The surface this binder covers, on the protein component of ribonuclease P from an unclassified member of the Actinomycetota, spans helices, strands and the loops between them. Aromatic and aliphatic side chains give it a hydrophobic patch, and lysines and arginines make much of the rest basic.

The target sequence is: MKARDMMQTIKASADIDSLFSKGQRGTSRRVLVLGLPTPEARDCGTGRVLFVAGKKLGNAVLRNRCKRVLRAACSRLGGPWPGFDVALVSRAGLADAPSSDVDRDVLEALRKAEILQ

The starting minibinder, 79 residues long, is: DEKEVAELFKQKTAEGFKKAAKKLVKEKGLSPTSVFSKFIAHPIPENKLPEEFQKAFIEFLKEEGSSEKFVSLAKEILQ

Structure prediction before any mutation:
Amino acid sequence: MKARDMMQTIKASADIDSLFSKGQRGTSRRVLVLGLPTPEARDCGTGRVLFVAGKKLGNAVLRNRCKRVLRAACSRLGGPWPGFDVALVSRAGLADAPSSDVDRDVLEALRKAEILQ
Amino acid sequence: DEKEVAELFKQKTAEGFKKAAKKLVKEKGLSPTSVFSKFIAHPIPENKLPEEFQKAFIEFLKEEGSSEKFVSLAKEILQ
């Protein structure tokens, strides 16, 4: 993925804490989404993302692959999504799923989390 | 920042793991949520987290007052 300069990521611990504690949850087969409206103190026109691979998914190589898969899907689906802080969390099976299945799962989870219509 | 939770990965027992997590809250000022989020994002080479450590982490979250909603989320991510 070469759109790094355009993709804003969530880095501050307080913002990550808020997302995990207050975020709207949306779940699909291979993806869990948490979404939270961007705090008014930040530039409200810019969305931010966080990519998470849980420890139960396996070793660091597999977890890094899951993060890359999520990042690629985020780029394909037009993320970061304006007005939102979003965590994309991998679930079992993501690393080996075709990109079309990944995109479907991410989109479904985003809709359930009310990030997209 | 990821190094803040490195001590958790050194623990050889579930009890030691839980003590180390509580120490991060007490001594480093991390919230239980922050301890959890940094732990699951930490890029370390290992096969999987032992089941007893998973249970200890959940107990830590409950004992530190994490909401039932967050504990449920943590279980989903860890199980």

Every structure and change in binding described here is computed, and none has been measured. Each round makes one or more swaps in the template, the best binder so far.

Round 1 makes Thr33Val in the binder's third helix. The starting design has no reliable placement on the target, so the threonine has no contacts to report. Predicted binding is essentially unchanged, and the template stays. Trading a hydroxyl for a methyl preserves the side chain's shape and leaves the placement unresolved.

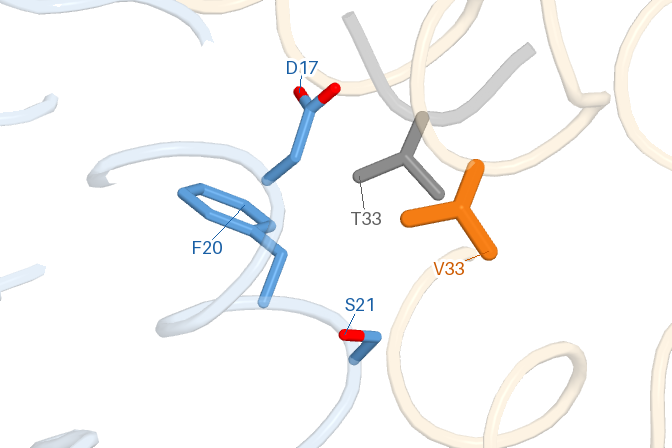
Thr33Val near target Asp17, Phe20 and Ser21, with the old side chain gray, the new one orange and target residues blue. Throughout, dashed lines are the polar contacts of just the one model drawn; the text follows the consensus of the predictions, so the two can differ.

Round 2 tries Phe70Trp in the fifth helix, where the phenylalanine likewise has no assignable partner. The variant underperforms in silico. The larger indole may be harder to accommodate, but there is no dependable complex in which to check that.

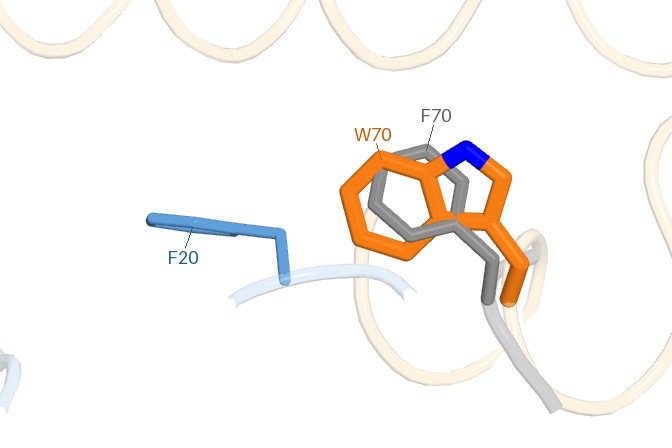
Phe70Trp beside target Phe20.

Round 3 pairs a third-helix position with a loop position in Thr33Ile/Asn47Thr, neither having defined contacts. The pair is predicted to be tolerated, without gain, and is not kept. These two beta-branched side chains do not settle the binder on the target.

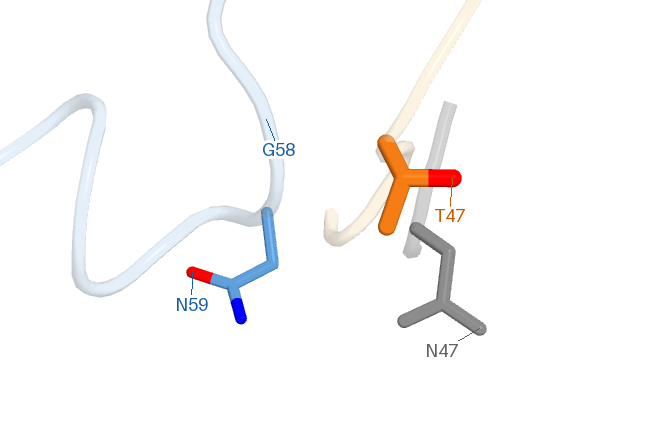
Asn47Thr with target Gly58 and Asn59.

In round 4, Ser37Leu/Ile77Ser adds a hydrophobic side chain to the third helix and takes one from the fifth, again with no known partners. Predicted affinity falls. The placement remains uncertain, and although losing the isoleucine could cost packing, either swap may be responsible.

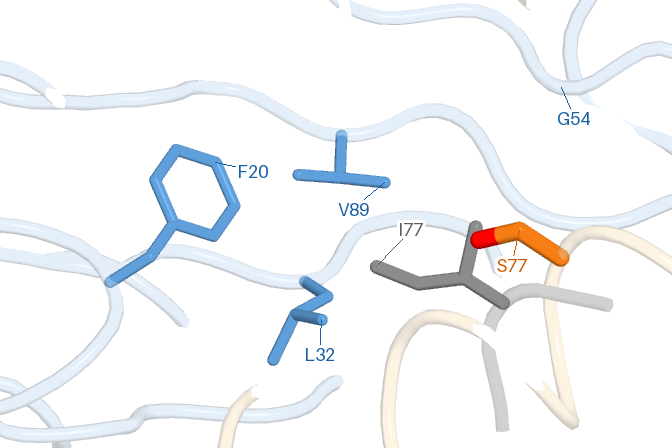
Ile77Ser among target Phe20, Leu32, Gly54 and Val89.

Round 5 makes Ile40Leu/Phe70Tyr in the same two helices of the unplaced template. Predicted binding is weaker. Both swaps are conservative, one moving a branch point and the other adding a hydroxyl, and no trustworthy contacts emerge to explain the loss.

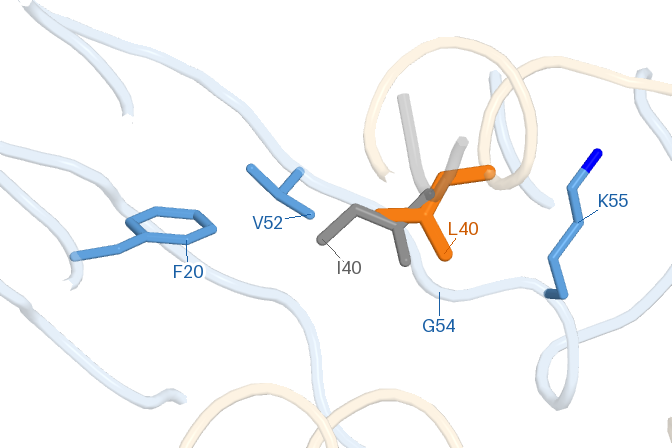
Ile40Leu with target Phe20, Val52, Gly54 and Lys55.

Round 6, Glu46Asp/Glu76Tyr, changes a loop glutamate and a fifth-helix glutamate whose partners are undefined. It is predicted to be damaging. Shortening one acid and removing another may suit a basic surface poorly, though this is an inference from chemistry alone.

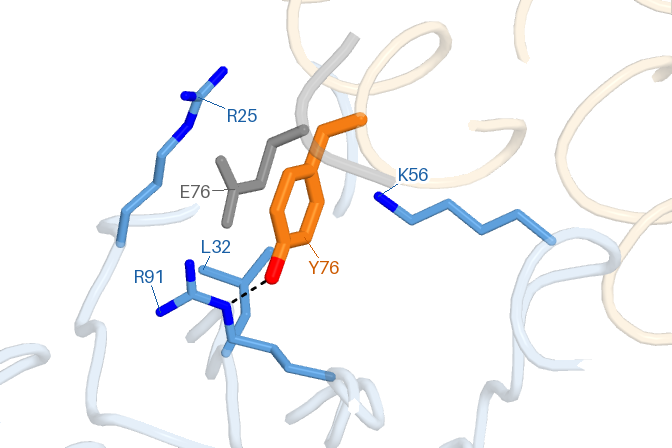
Glu76Tyr with target Arg25, Leu32, Lys56 and Arg91.

Round 7 puts adjacent aromatics into the fifth helix with Glu76Trp/Ile77Phe, replacing residues with no established contacts. This design underperforms in silico and finds no convincing position. Excess bulk and lost negative charge are both plausible causes.

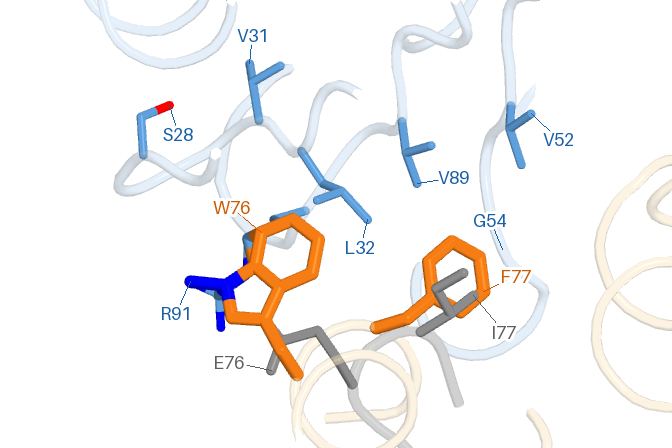
Glu76Trp/Ile77Phe amid target residues including Leu32, Val52, Val89 and Arg91.

Round 8 tests Ile40Pro alone, the isoleucine's partners being unknown. Predicted affinity falls, and the complex stays ill defined. Proline lacks the amide hydrogen that helical bonding uses, so it may distort the third helix.

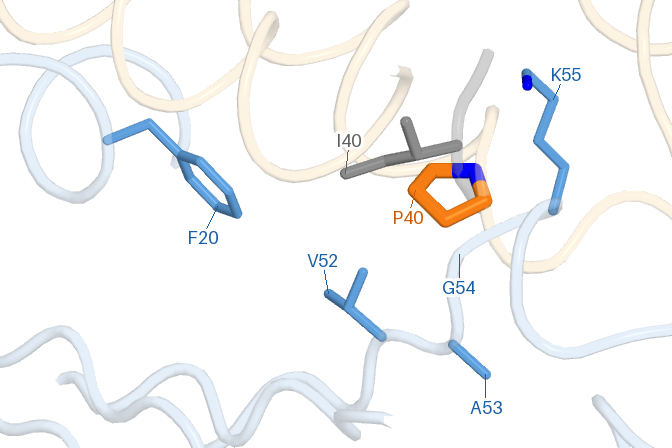
Ile40Pro near target Phe20 and the stretch from Val52 to Lys55.

Round 9 makes Lys48Pro, at a loop lysine with no assigned contact. Predicted binding holds level, so the starting design remains the template. There is still no clear docking, but loops often accept proline more readily than helices do.

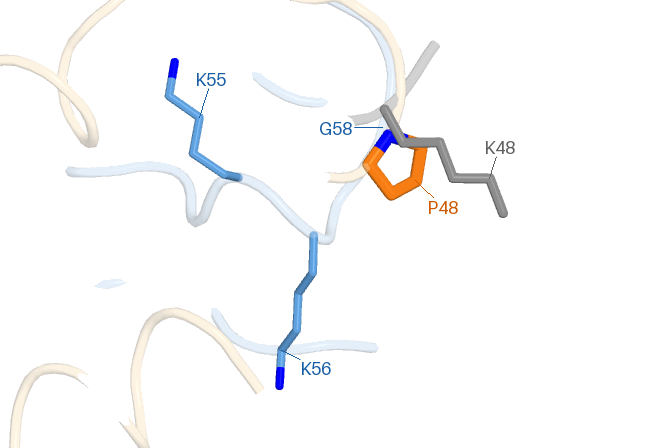
Lys48Pro with target Lys55, Lys56 and Gly58.

Round 10 brings Ser37Arg/Gln79Met, in the third helix and at the C terminus, where neither original residue has a defined partner. The variant outperforms the template in silico and replaces it. The binder now takes up a credible position. Its Arg37 forms a salt bridge with target Asp17, hydrogen bonds to Ser13 and lies against Ile16 and Phe20, while its Met79 only grazes target Lys56. Arginine suits such a mixed site, having an aliphatic stem and a charged tip. It looks like the main contributor, but the two swaps are not tested separately.

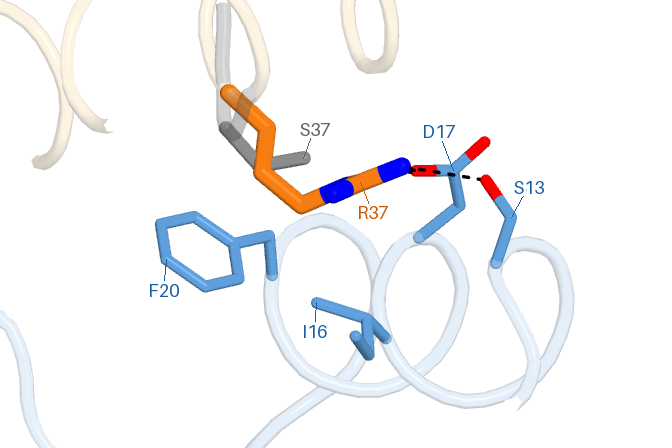
Ser37Arg with target Ser13, Ile16, Asp17 and Phe20.

Round 11 tries Phe39Lys/Leu78His. In the template, third-helix Phe39 rests against target Lys55, and fifth-helix Leu78 brushes target Lys56. Predicted affinity falls sharply, and the binder loses its defined placement. A new lysine near target Lys55 may be repelled, and replacing two hydrophobic residues with polar ones could also loosen the binder's own fold. The pair is discarded.

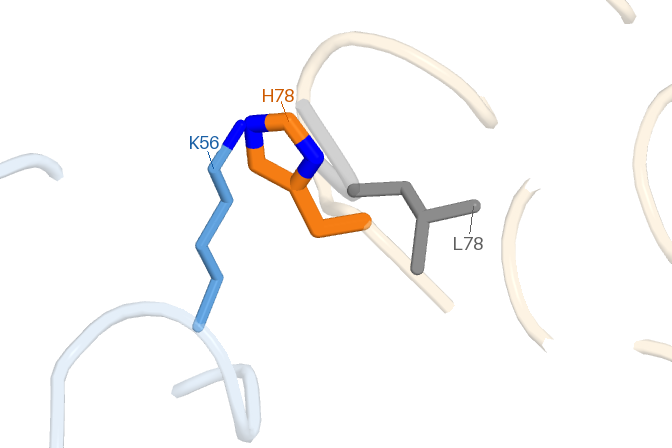
Leu78His beside target Lys56.

Round 12 makes Asn47Glu/Lys48Pro in the loop, where Asn47 contacts target Asn59 and Lys48 leans on target Lys56. The swaps are predicted to be tolerated but bring no advantage, so the template stands. Glu47 finds no lasting partner, Pro48 sits against target Gly58, and binder Ser34 loses its hydrogen bond to target Asp17. The new packing may offset the losses, or these contacts may simply carry little weight.

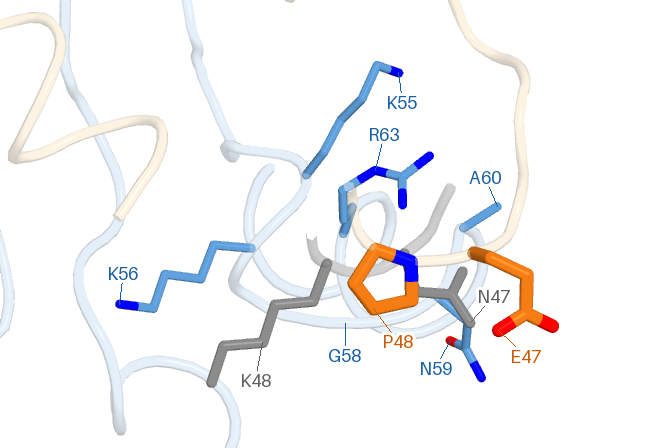
Asn47Glu/Lys48Pro with target Lys55, Lys56, Gly58, Asn59, Ala60 and Arg63.

Round 13 is the single swap Ala41Leu, at a third-helix alanine that makes no persistent contact with the target. Predicted binding is much stronger, and this becomes the template. Leu41 reaches target Ile16, probably burying hydrophobic surface that a methyl group leaves uncovered. The interface also adjusts elsewhere: binder Arg37 adds packing against target Asp17, binder Ile44 gains a backbone hydrogen bond with target Lys55, and binder Lys48 meets target Gly58. Meanwhile the bond from binder Ser34 to target Asp17 goes, as does the contact of binder Leu73 with target Leu32. Here the credit belongs to one swap, though some of its effect may come from reseating the binder.

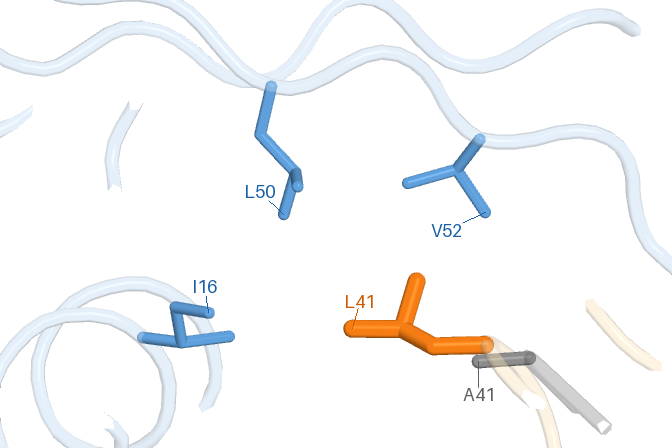
Ala41Leu with target Ile16, Leu50 and Val52.

Round 14 combines two earlier swaps as Thr33Val/Lys48Pro. Thr33 currently lies against target Asp17, and Lys48 against target Lys56 and Gly58. The combination is predicted to be advantageous and is carried forward. Val33 keeps the Asp17 contact, Pro48 touches target Lys55 and Gly58, and binder Glu46 gains a backbone hydrogen bond with target Arg63. Target Lys55 gives up its packing with binder Phe39 and its backbone hydrogen bonds with binder Ile44 and Leu49.

Proline may stiffen the loop while removing a positive charge from basic surroundings. Yet each swap is neutral alone in the starting design, and the proline brings no gain alongside Asn47Glu. The benefit may therefore depend on the pairing, or on the interface established with Leu41.

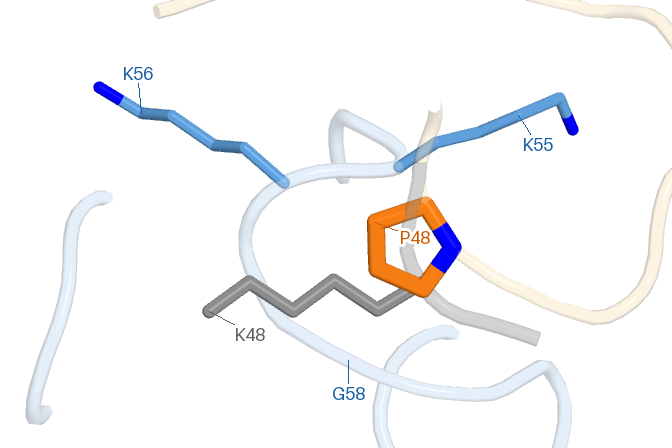
Lys48Pro alongside target Lys55, Lys56 and Gly58.

Round 15 tests Arg37Tyr/Ile44Tyr. Arg37 has its salt bridge to target Asp17, its hydrogen bond to Ser13 and packing that extends over Ile16 and Phe20, whereas Ile44 in the binder's loop scarcely reaches target Lys55. The variant underperforms in silico and is dropped. Tyr37 still covers target Ile16 and Phe20 but loses the polar interactions, and Tyr44 makes a backbone hydrogen bond with Lys55. Binder Ser31 and Ser34 now hydrogen bond to target Asp17, binder Phe39 regains target Lys55, and the bond between binder Glu46 and target Arg63 disappears. The serines are probably poor substitutes for a charged partner, although Tyr44 could share the blame.

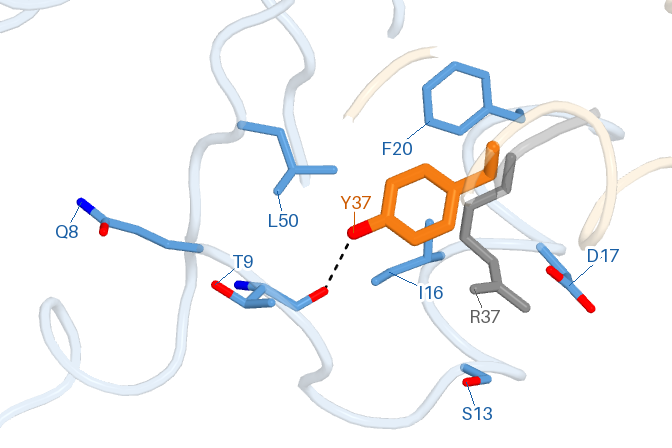
Arg37Tyr amid target residues including Ser13, Ile16, Asp17 and Phe20.

Round 16 makes Phe39Leu/Ile44Glu, at two residues that only skim target Lys55 in the template. Predicted affinity rises, and both swaps are kept. Leu39 remains a marginal contact, while Glu44 forms a backbone hydrogen bond with Lys55. Tyr44 has such a bond too, in a design that underperforms, so the bond alone is an unconvincing explanation. A negative charge near the target's lysines may help, and leucine preserves the hydrophobic character of position 39, but their contributions cannot be separated.

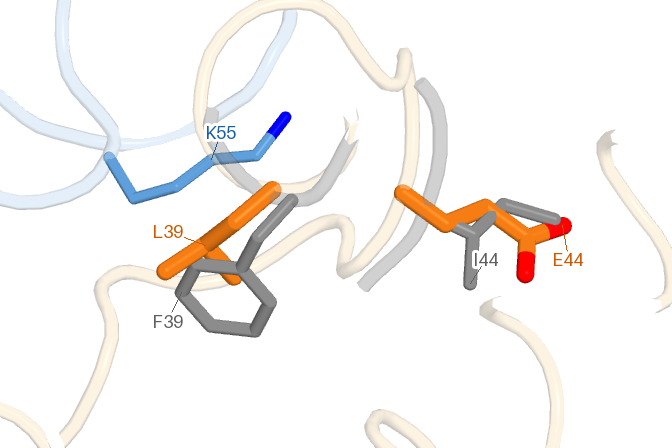
Phe39Leu/Ile44Glu with target Lys55.

This last template is the best design overall, with far stronger predicted binding than the start and a confidently modelled interface. It carries Thr33Val/Ser37Arg/Phe39Leu/Ala41Leu/Ile44Glu/Lys48Pro/Gln79Met.

Its sequence is: DEKEVAELFKQKTAEGFKKAAKKLVKEKGLSPVSVFRKLILHPEPENPLPEEFQKAFIEFLKEEGSSEKFVSLAKEILM

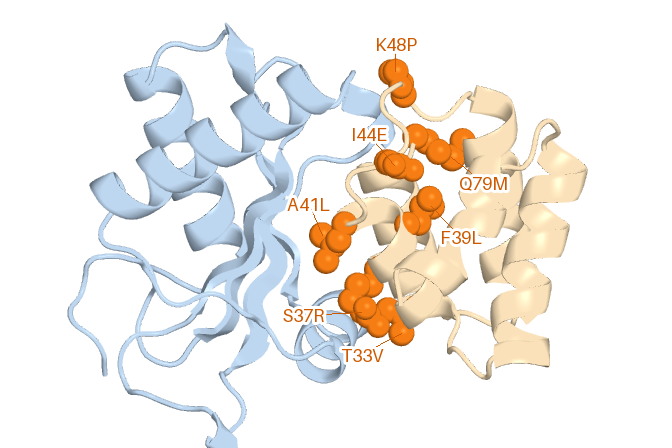
The whole final complex, with the target pale blue, the binder pale orange and side chains that differ from the start as orange spheres.

The predictions favor a binder that serves three parts of this surface. Against the target helix bearing Ser13, Ile16, Asp17 and Phe20, they favor arginine at binder position 37, which combines packing with charge pairing, and leucine at 41, the one gain traced to a single swap. Binder Phe36, Ile40 and Phe70 add hydrophobic cover for target Phe20, and binder Val33 rests on target Asp17.

Over the target's strands, the modelled interface uses aliphatic side chains with polar neighbors. Binder Leu73 meets target Leu32 and Leu34 as well as Phe20, and binder Ile77 meets target Val89. Binder Ser72 hydrogen bonds to target Arg25, and binder Glu76 forms a salt bridge with target Arg91. Along the basic stretch, binder loop residues 42 to 46 make hydrogen bonds involving backbone atoms with target Lys55, Ala60 and Arg63. The favored loop has glutamate at 44 and proline at 48, each adopted with a companion swap.

The predictions argue against proline at binder position 40 and tryptophan at 70. With less certainty, because the swaps come in pairs, they also favor keeping 39 and 78 hydrophobic, and avoiding tyrosine in place of Arg37, aromatics in place of Glu76, and either serine or phenylalanine in place of Ile77.